Interviewer: The target is the outer-membrane lipoprotein LolB from Chitinilyticum.

Target sequence: MREWLALFSVLVLAACAQLPSAPPSGYALSGKLSIRDARQSQQAMFGWQASAQEDRISIDSPLGQTLAALTIRYDDDGLPLSALFEQGGEMVQAADDPEALLKDLTGLSLPLEGLRWWLRGEVSPFTPAERHEQEGTVTLRQDGWTIEARDFRPLGKRQQPYRIQANRDDLQLRIVITDAIDNPTSELPSAP

Starting minibinder: NLELPYDFPPRLRIKVLVHMALRAARAALRAVEKAGGPGAEEIQRRLREIIAVLEEMYEILSQ

All structures and binding effects here are computational predictions, with no experimental test behind them.

What does L2E/E3P/H19Y do to the binder?

Designer: It is computed to be about neutral, so the starting design stays. In the binder's N-terminal loop, E2 loses leucine's contacts with target P128 and E130. P3, lacking an amide hydrogen, gives up a backbone hydrogen bond to target A129. On the first helix, Y19 behaves like histidine, resting against target L79 and P80 and hydrogen bonding to E113. The contacts don't explain why the loop losses cost so little.

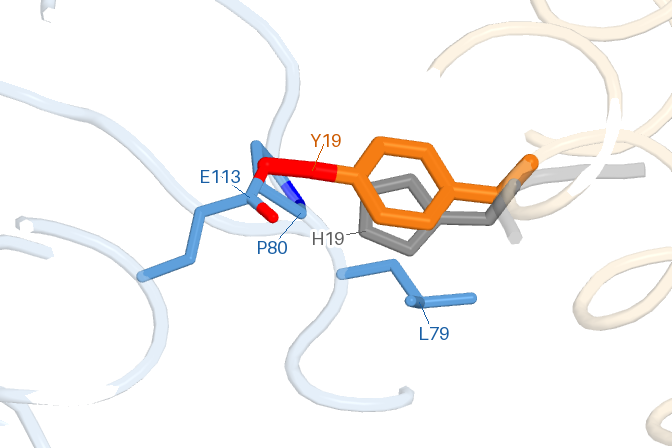
Binder H19Y, with the old side chain in gray, the new one in orange, and target L79, P80 and E113 in blue. Only one of the repeated predictions is pictured each time, with dashes for its possible hydrogen bonds; some don't hold up in repeat predictions, and the text doesn't count them.

Interviewer: What about V16I?

Designer: This mutation is computed to be favorable and is carried forward. Both side chains reach from the first helix to target F126. Isoleucine has one more carbon, which may fill the space beside that aromatic ring better.

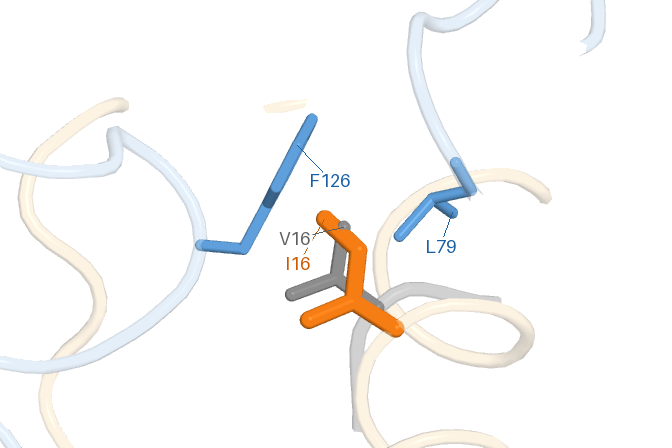
Binder V16I with target L79 and F126.

Interviewer: How does L12Y/H19R compare with that design?

Designer: The pair is computed to be strongly unfavorable and is dropped. Beforehand, binder L12 lies against target D77, and binder H19 fits among target L79, P80 and E113. The candidate has no reliable placement, so its contacts are unknown. Larger side chains may crowd this helix face, but neither mutation can be blamed alone.

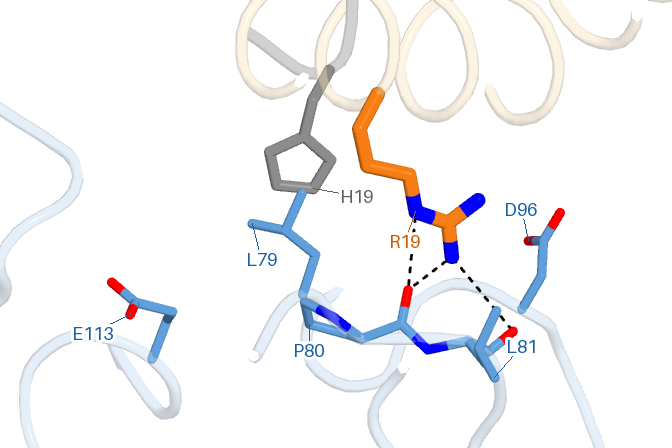
Binder H19R with target L79, P80, L81, D96 and E113.

Interviewer: And R26Q/R30L?

Designer: That is computed to be unfavorable, so both arginines stay. On the first helix, R26 hydrogen bonds to the backbone of target D96, and R30 forms a salt bridge with target D97. The new binding geometry is uncertain, but removing two positive charges plausibly reduces the predicted attraction to this acidic loop.

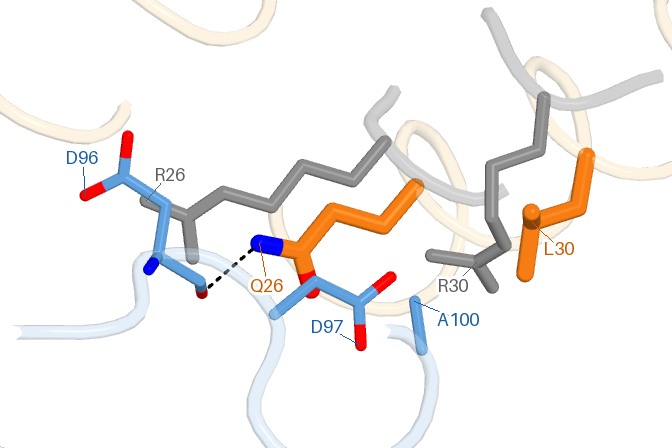
Binder R26Q/R30L with target D96, D97 and A100.

Interviewer: What happens with F8L/P9S?

Designer: Together they are computed to be favorable, and both are kept. They sit in the loop before the first helix. Binder F8 only grazes target P125 and F126, L8 just brushes P125, and position 9 has no lasting contact either way. Elsewhere, binder L2 gains contacts with target A129, E130 and R141, while binder R26 loses its backbone hydrogen bond. Replacing a rigid proline and a bulky ring may let the loop settle differently.

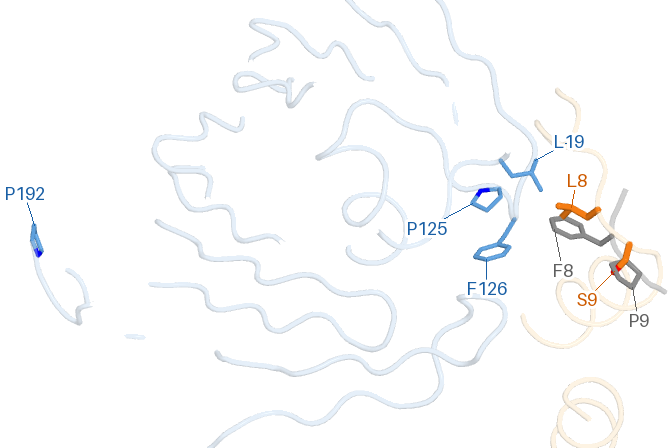
Binder F8L/P9S with target L19, P125, F126 and P192.

Interviewer: How does Y6F/K15R/R23Y fare?

Designer: It is computed to be highly unfavorable and is set aside. In the best design so far, binder Y6 rests on target P125, binder K15 pairs with target D75 and D77, and binder R23 pairs with target E113. The candidate cannot be placed with confidence. Losing the charge at 23 is a plausible cause, though the missing hydroxyl at 6 or the bulkier cation at 15 could also matter.

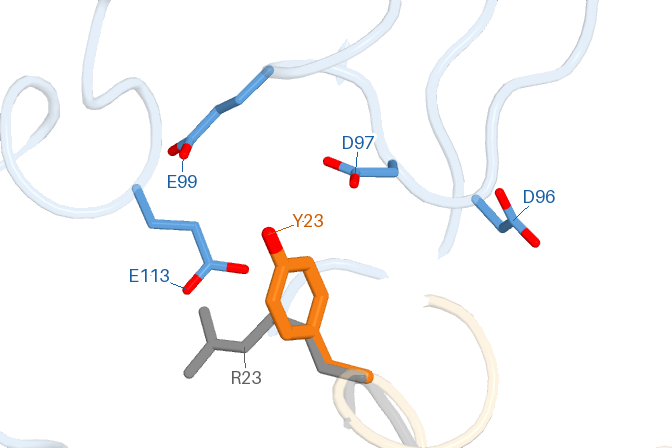
Binder R23Y laid onto the earlier design's pose, with target D96, D97, E99 and E113.

Interviewer: What about L2G/K34R?

Designer: This candidate is computed to be favorable and becomes the best design so far. Glycine gives up leucine's contacts with target A129, E130 and R141 and only skims P128. Neither residue at binder position 34 engages the target steadily. Meanwhile, binder I16 reaches target L79, and binder H19 gains a hydrogen bond to the backbone of target P80. The first helix may seat better, although the two mutations' roles can't be separated.

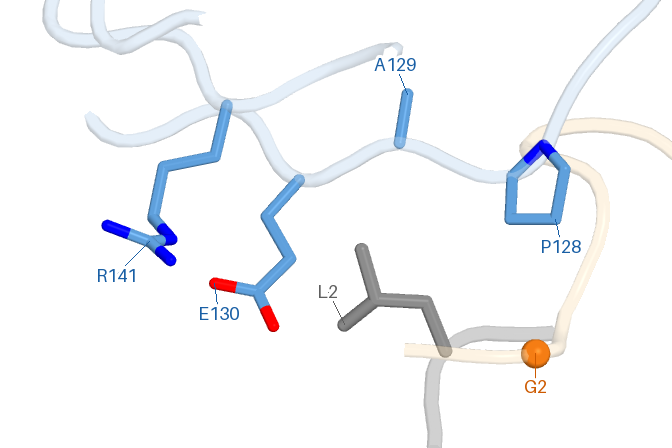
Binder L2G with target P128, A129, E130 and R141.

Interviewer: And L4V/L12M/I16V?

Designer: The combination is computed to be unfavorable and is not kept. The binder shifts, and its residue 4 leaves target T127 and P128 for V123, A129, E130 and R131, taking over the backbone hydrogen bond to A129 from binder E3. Binder M12 keeps target D77 and adds F126, while binder V16 keeps F126 but loses target L79. The slipped loop may be costly, as may undoing the earlier gain at 16.

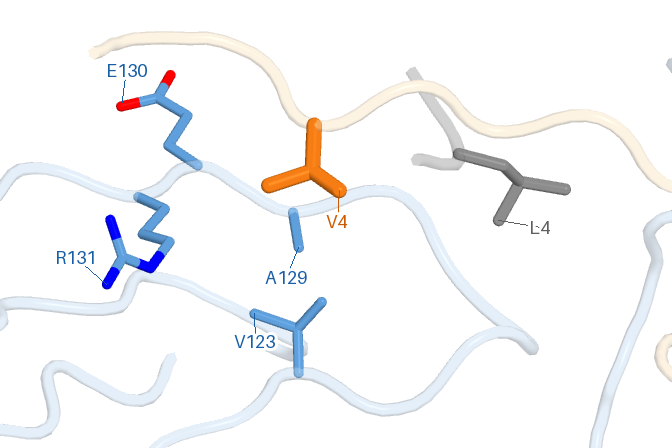
Binder L4V with target V123, A129, E130 and R131, the old binder laid onto the new pose.

Interviewer: What does Q63R do?

Designer: It is computed to be unfavorable, so glutamine stays. Neither side chain at the binder's C-terminus holds a contact with the target. Binder H19 loses its hydrogen bond to target P80, but the contacts don't show how the mutation would cause that.

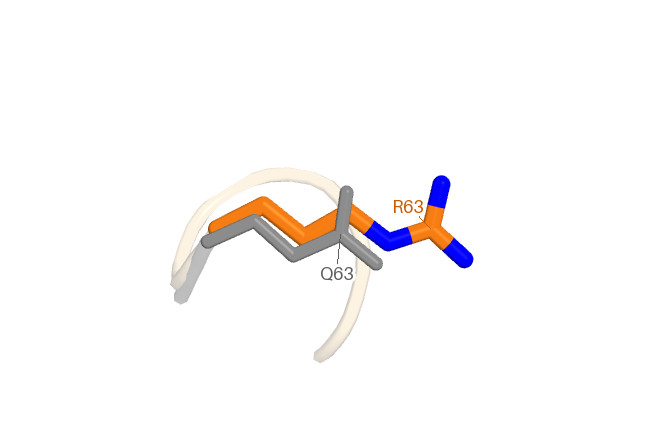
Binder Q63R, with no target residue near enough to draw.

Interviewer: How about I14A/L17P/R30K?

Designer: These mutations are computed to be favorable, and all three are carried forward. Binder R30 only brushes target D97 and A100, whereas K30 forms a salt bridge with target D104. Positions 14 and 17, also in the first helix, make no persistent target contact before or after. The new charge pair is a tempting explanation, but it isn't isolated, and proline, which usually strains a helix, could alter the binder's shape.

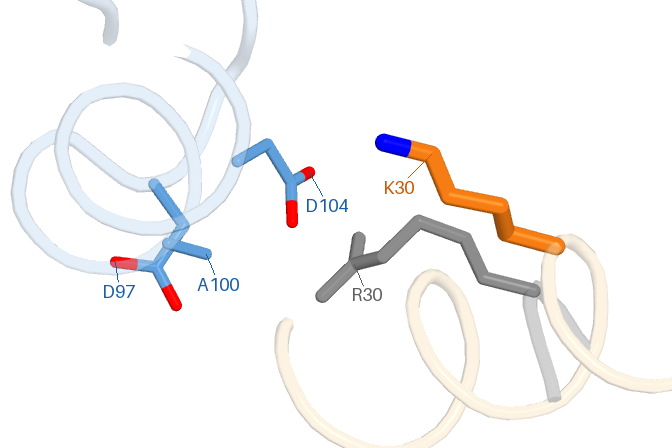
Binder R30K with target D97, A100 and D104.

Interviewer: What comes of P5Y/R26E?

Designer: The result is computed to be strongly unfavorable, and the pair is discarded. Binder P5 nestles against target V123, P125 and A129, and binder R26 forms a salt bridge with target D96. Neither replacement keeps a stable contact. The binder also moves, and its R23 loses target D97. Glutamate is probably repelled by the acidic loop, and tyrosine may not fit where the compact proline does.

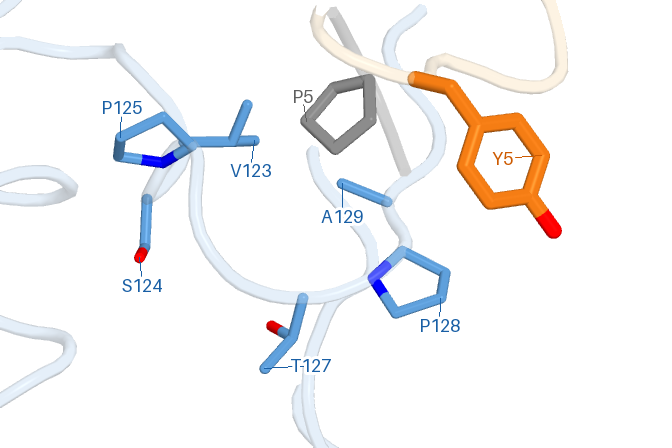
Binder P5Y with target V123, S124, P125, T127, P128 and A129.

Interviewer: And L8Y/L12H/Y58S?

Designer: That set is computed to be very unfavorable, so nothing changes. Beforehand, binder L8 lightly touches target P20 and P125, and binder L12 lies against target D77. Y58, on the binder's second helix, hydrogen bonds to target D75 and leans on L81. Serine is probably too short to do both, but with three mutations and no dependable model of the complex, the cause stays open.

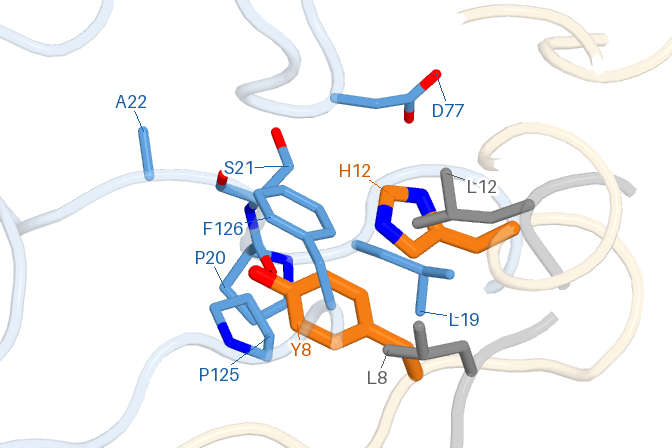
Binder L8Y/L12H with target residues including P20, D77, P125 and F126.

Interviewer: What about L4I?

Designer: The swap is computed to be unfavorable, and leucine stays. Binder L4 sits on target T127. In a shifted pose, I4 instead meets target V123 and R131 and forms a backbone hydrogen bond with A129. The binder's first two residues gain contacts, but its P5 loses target V123, P125 and A129. Like valine, isoleucine branches next to the backbone and favors extended strands, which may encourage a pairing that displaces P5.

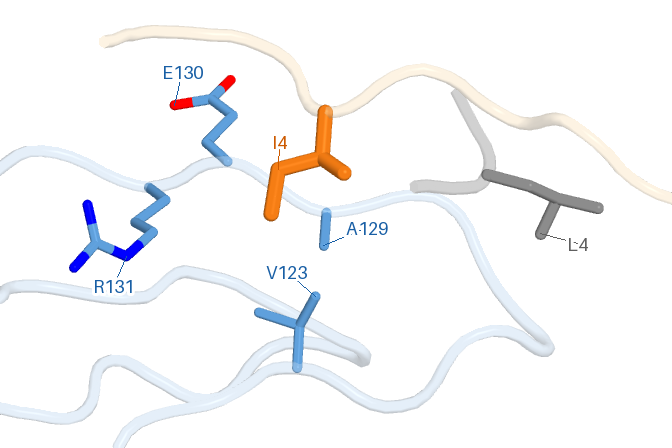
Binder L4I with target V123, A129, E130 and R131, the old binder laid onto the new pose.

Interviewer: How does L4A/R11Q do?

Designer: It is computed to be strongly unfavorable and is left behind. The binder shifts, with A4 losing target T127 and only grazing V123. On the first helix, Q11 loses arginine's salt bridge to target D77. Both the smaller hydrophobic surface and the missing charge may contribute.

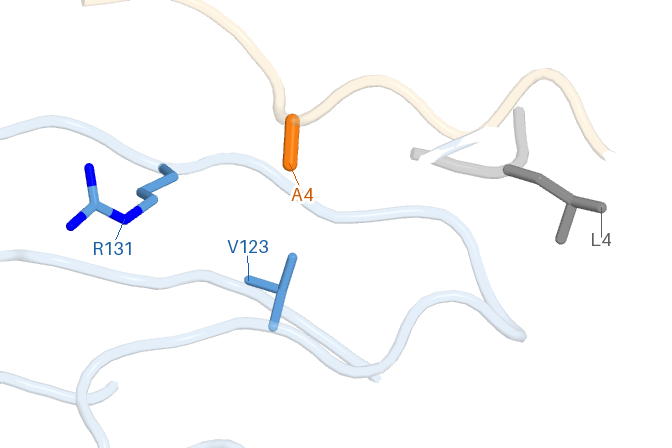
Binder L4A with target V123 and R131, the old binder laid onto the new pose.

Interviewer: And L4D?

Designer: Aspartate there is computed to be unfavorable and is not adopted. It loses target T127 and makes only glancing contact with P125. Binder P5 comes away from target P125 and A129, and binder H19 loses its packing against target P80. A short, charged side chain seems unable to seat the loop as leucine does.

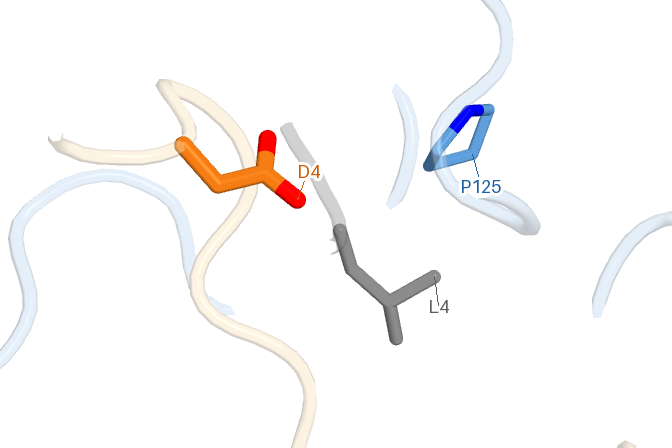
Binder L4D with target P125.

Interviewer: Which design is best overall?

Designer: The one carrying L2G/F8L/P9S/I14A/V16I/L17P/R30K/K34R, which together are computed to be strongly favorable relative to the start, with a confidently predicted interface.

Final sequence: NGELPYDLSPRLRAKIPVHMALRAARAALKAVERAGGPGAEEIQRRLREIIAVLEEMYEILSQ

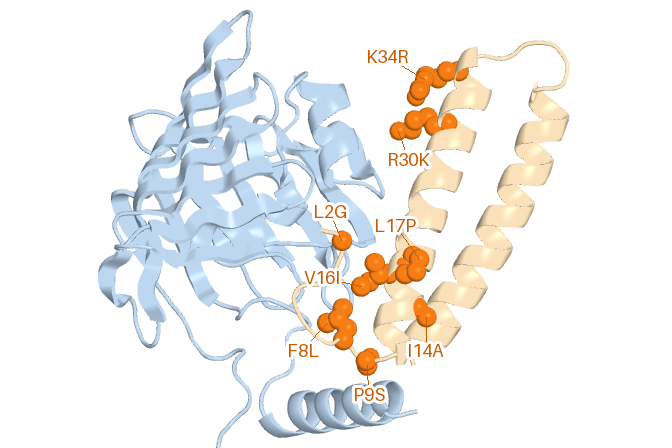
The whole final complex, with the target in pale blue, the binder in pale orange, and side chains that differ from the start as orange spheres.

Interviewer: What does this target want from a binder?

Designer: The predictions favor a positively charged helix face along the target's acidic residues. Binder R11 pairs with target D77, K15 with D75 and D77, R23 with D97 and E113, R26 with D96, and K30 with D104. Every candidate that removes one of these charges fares worse, though always alongside other mutations.

On the same helix, isoleucine is favored over valine at 16, against target F126. The best design also keeps binder L12 beside target D77, binder H19 on target L79 and P80, and, from the second helix, Y58 spanning target D75 and L81.

In the binder's loop, the predictions favor L4, P5 and Y6 lying along the target stretch from V123 to A129, with leucine preferred at 4 even over isoleucine. They argue against acidic residues at binder position 4 and probably 26, and against mutations that add N-terminal contacts at the cost of dislodging P5.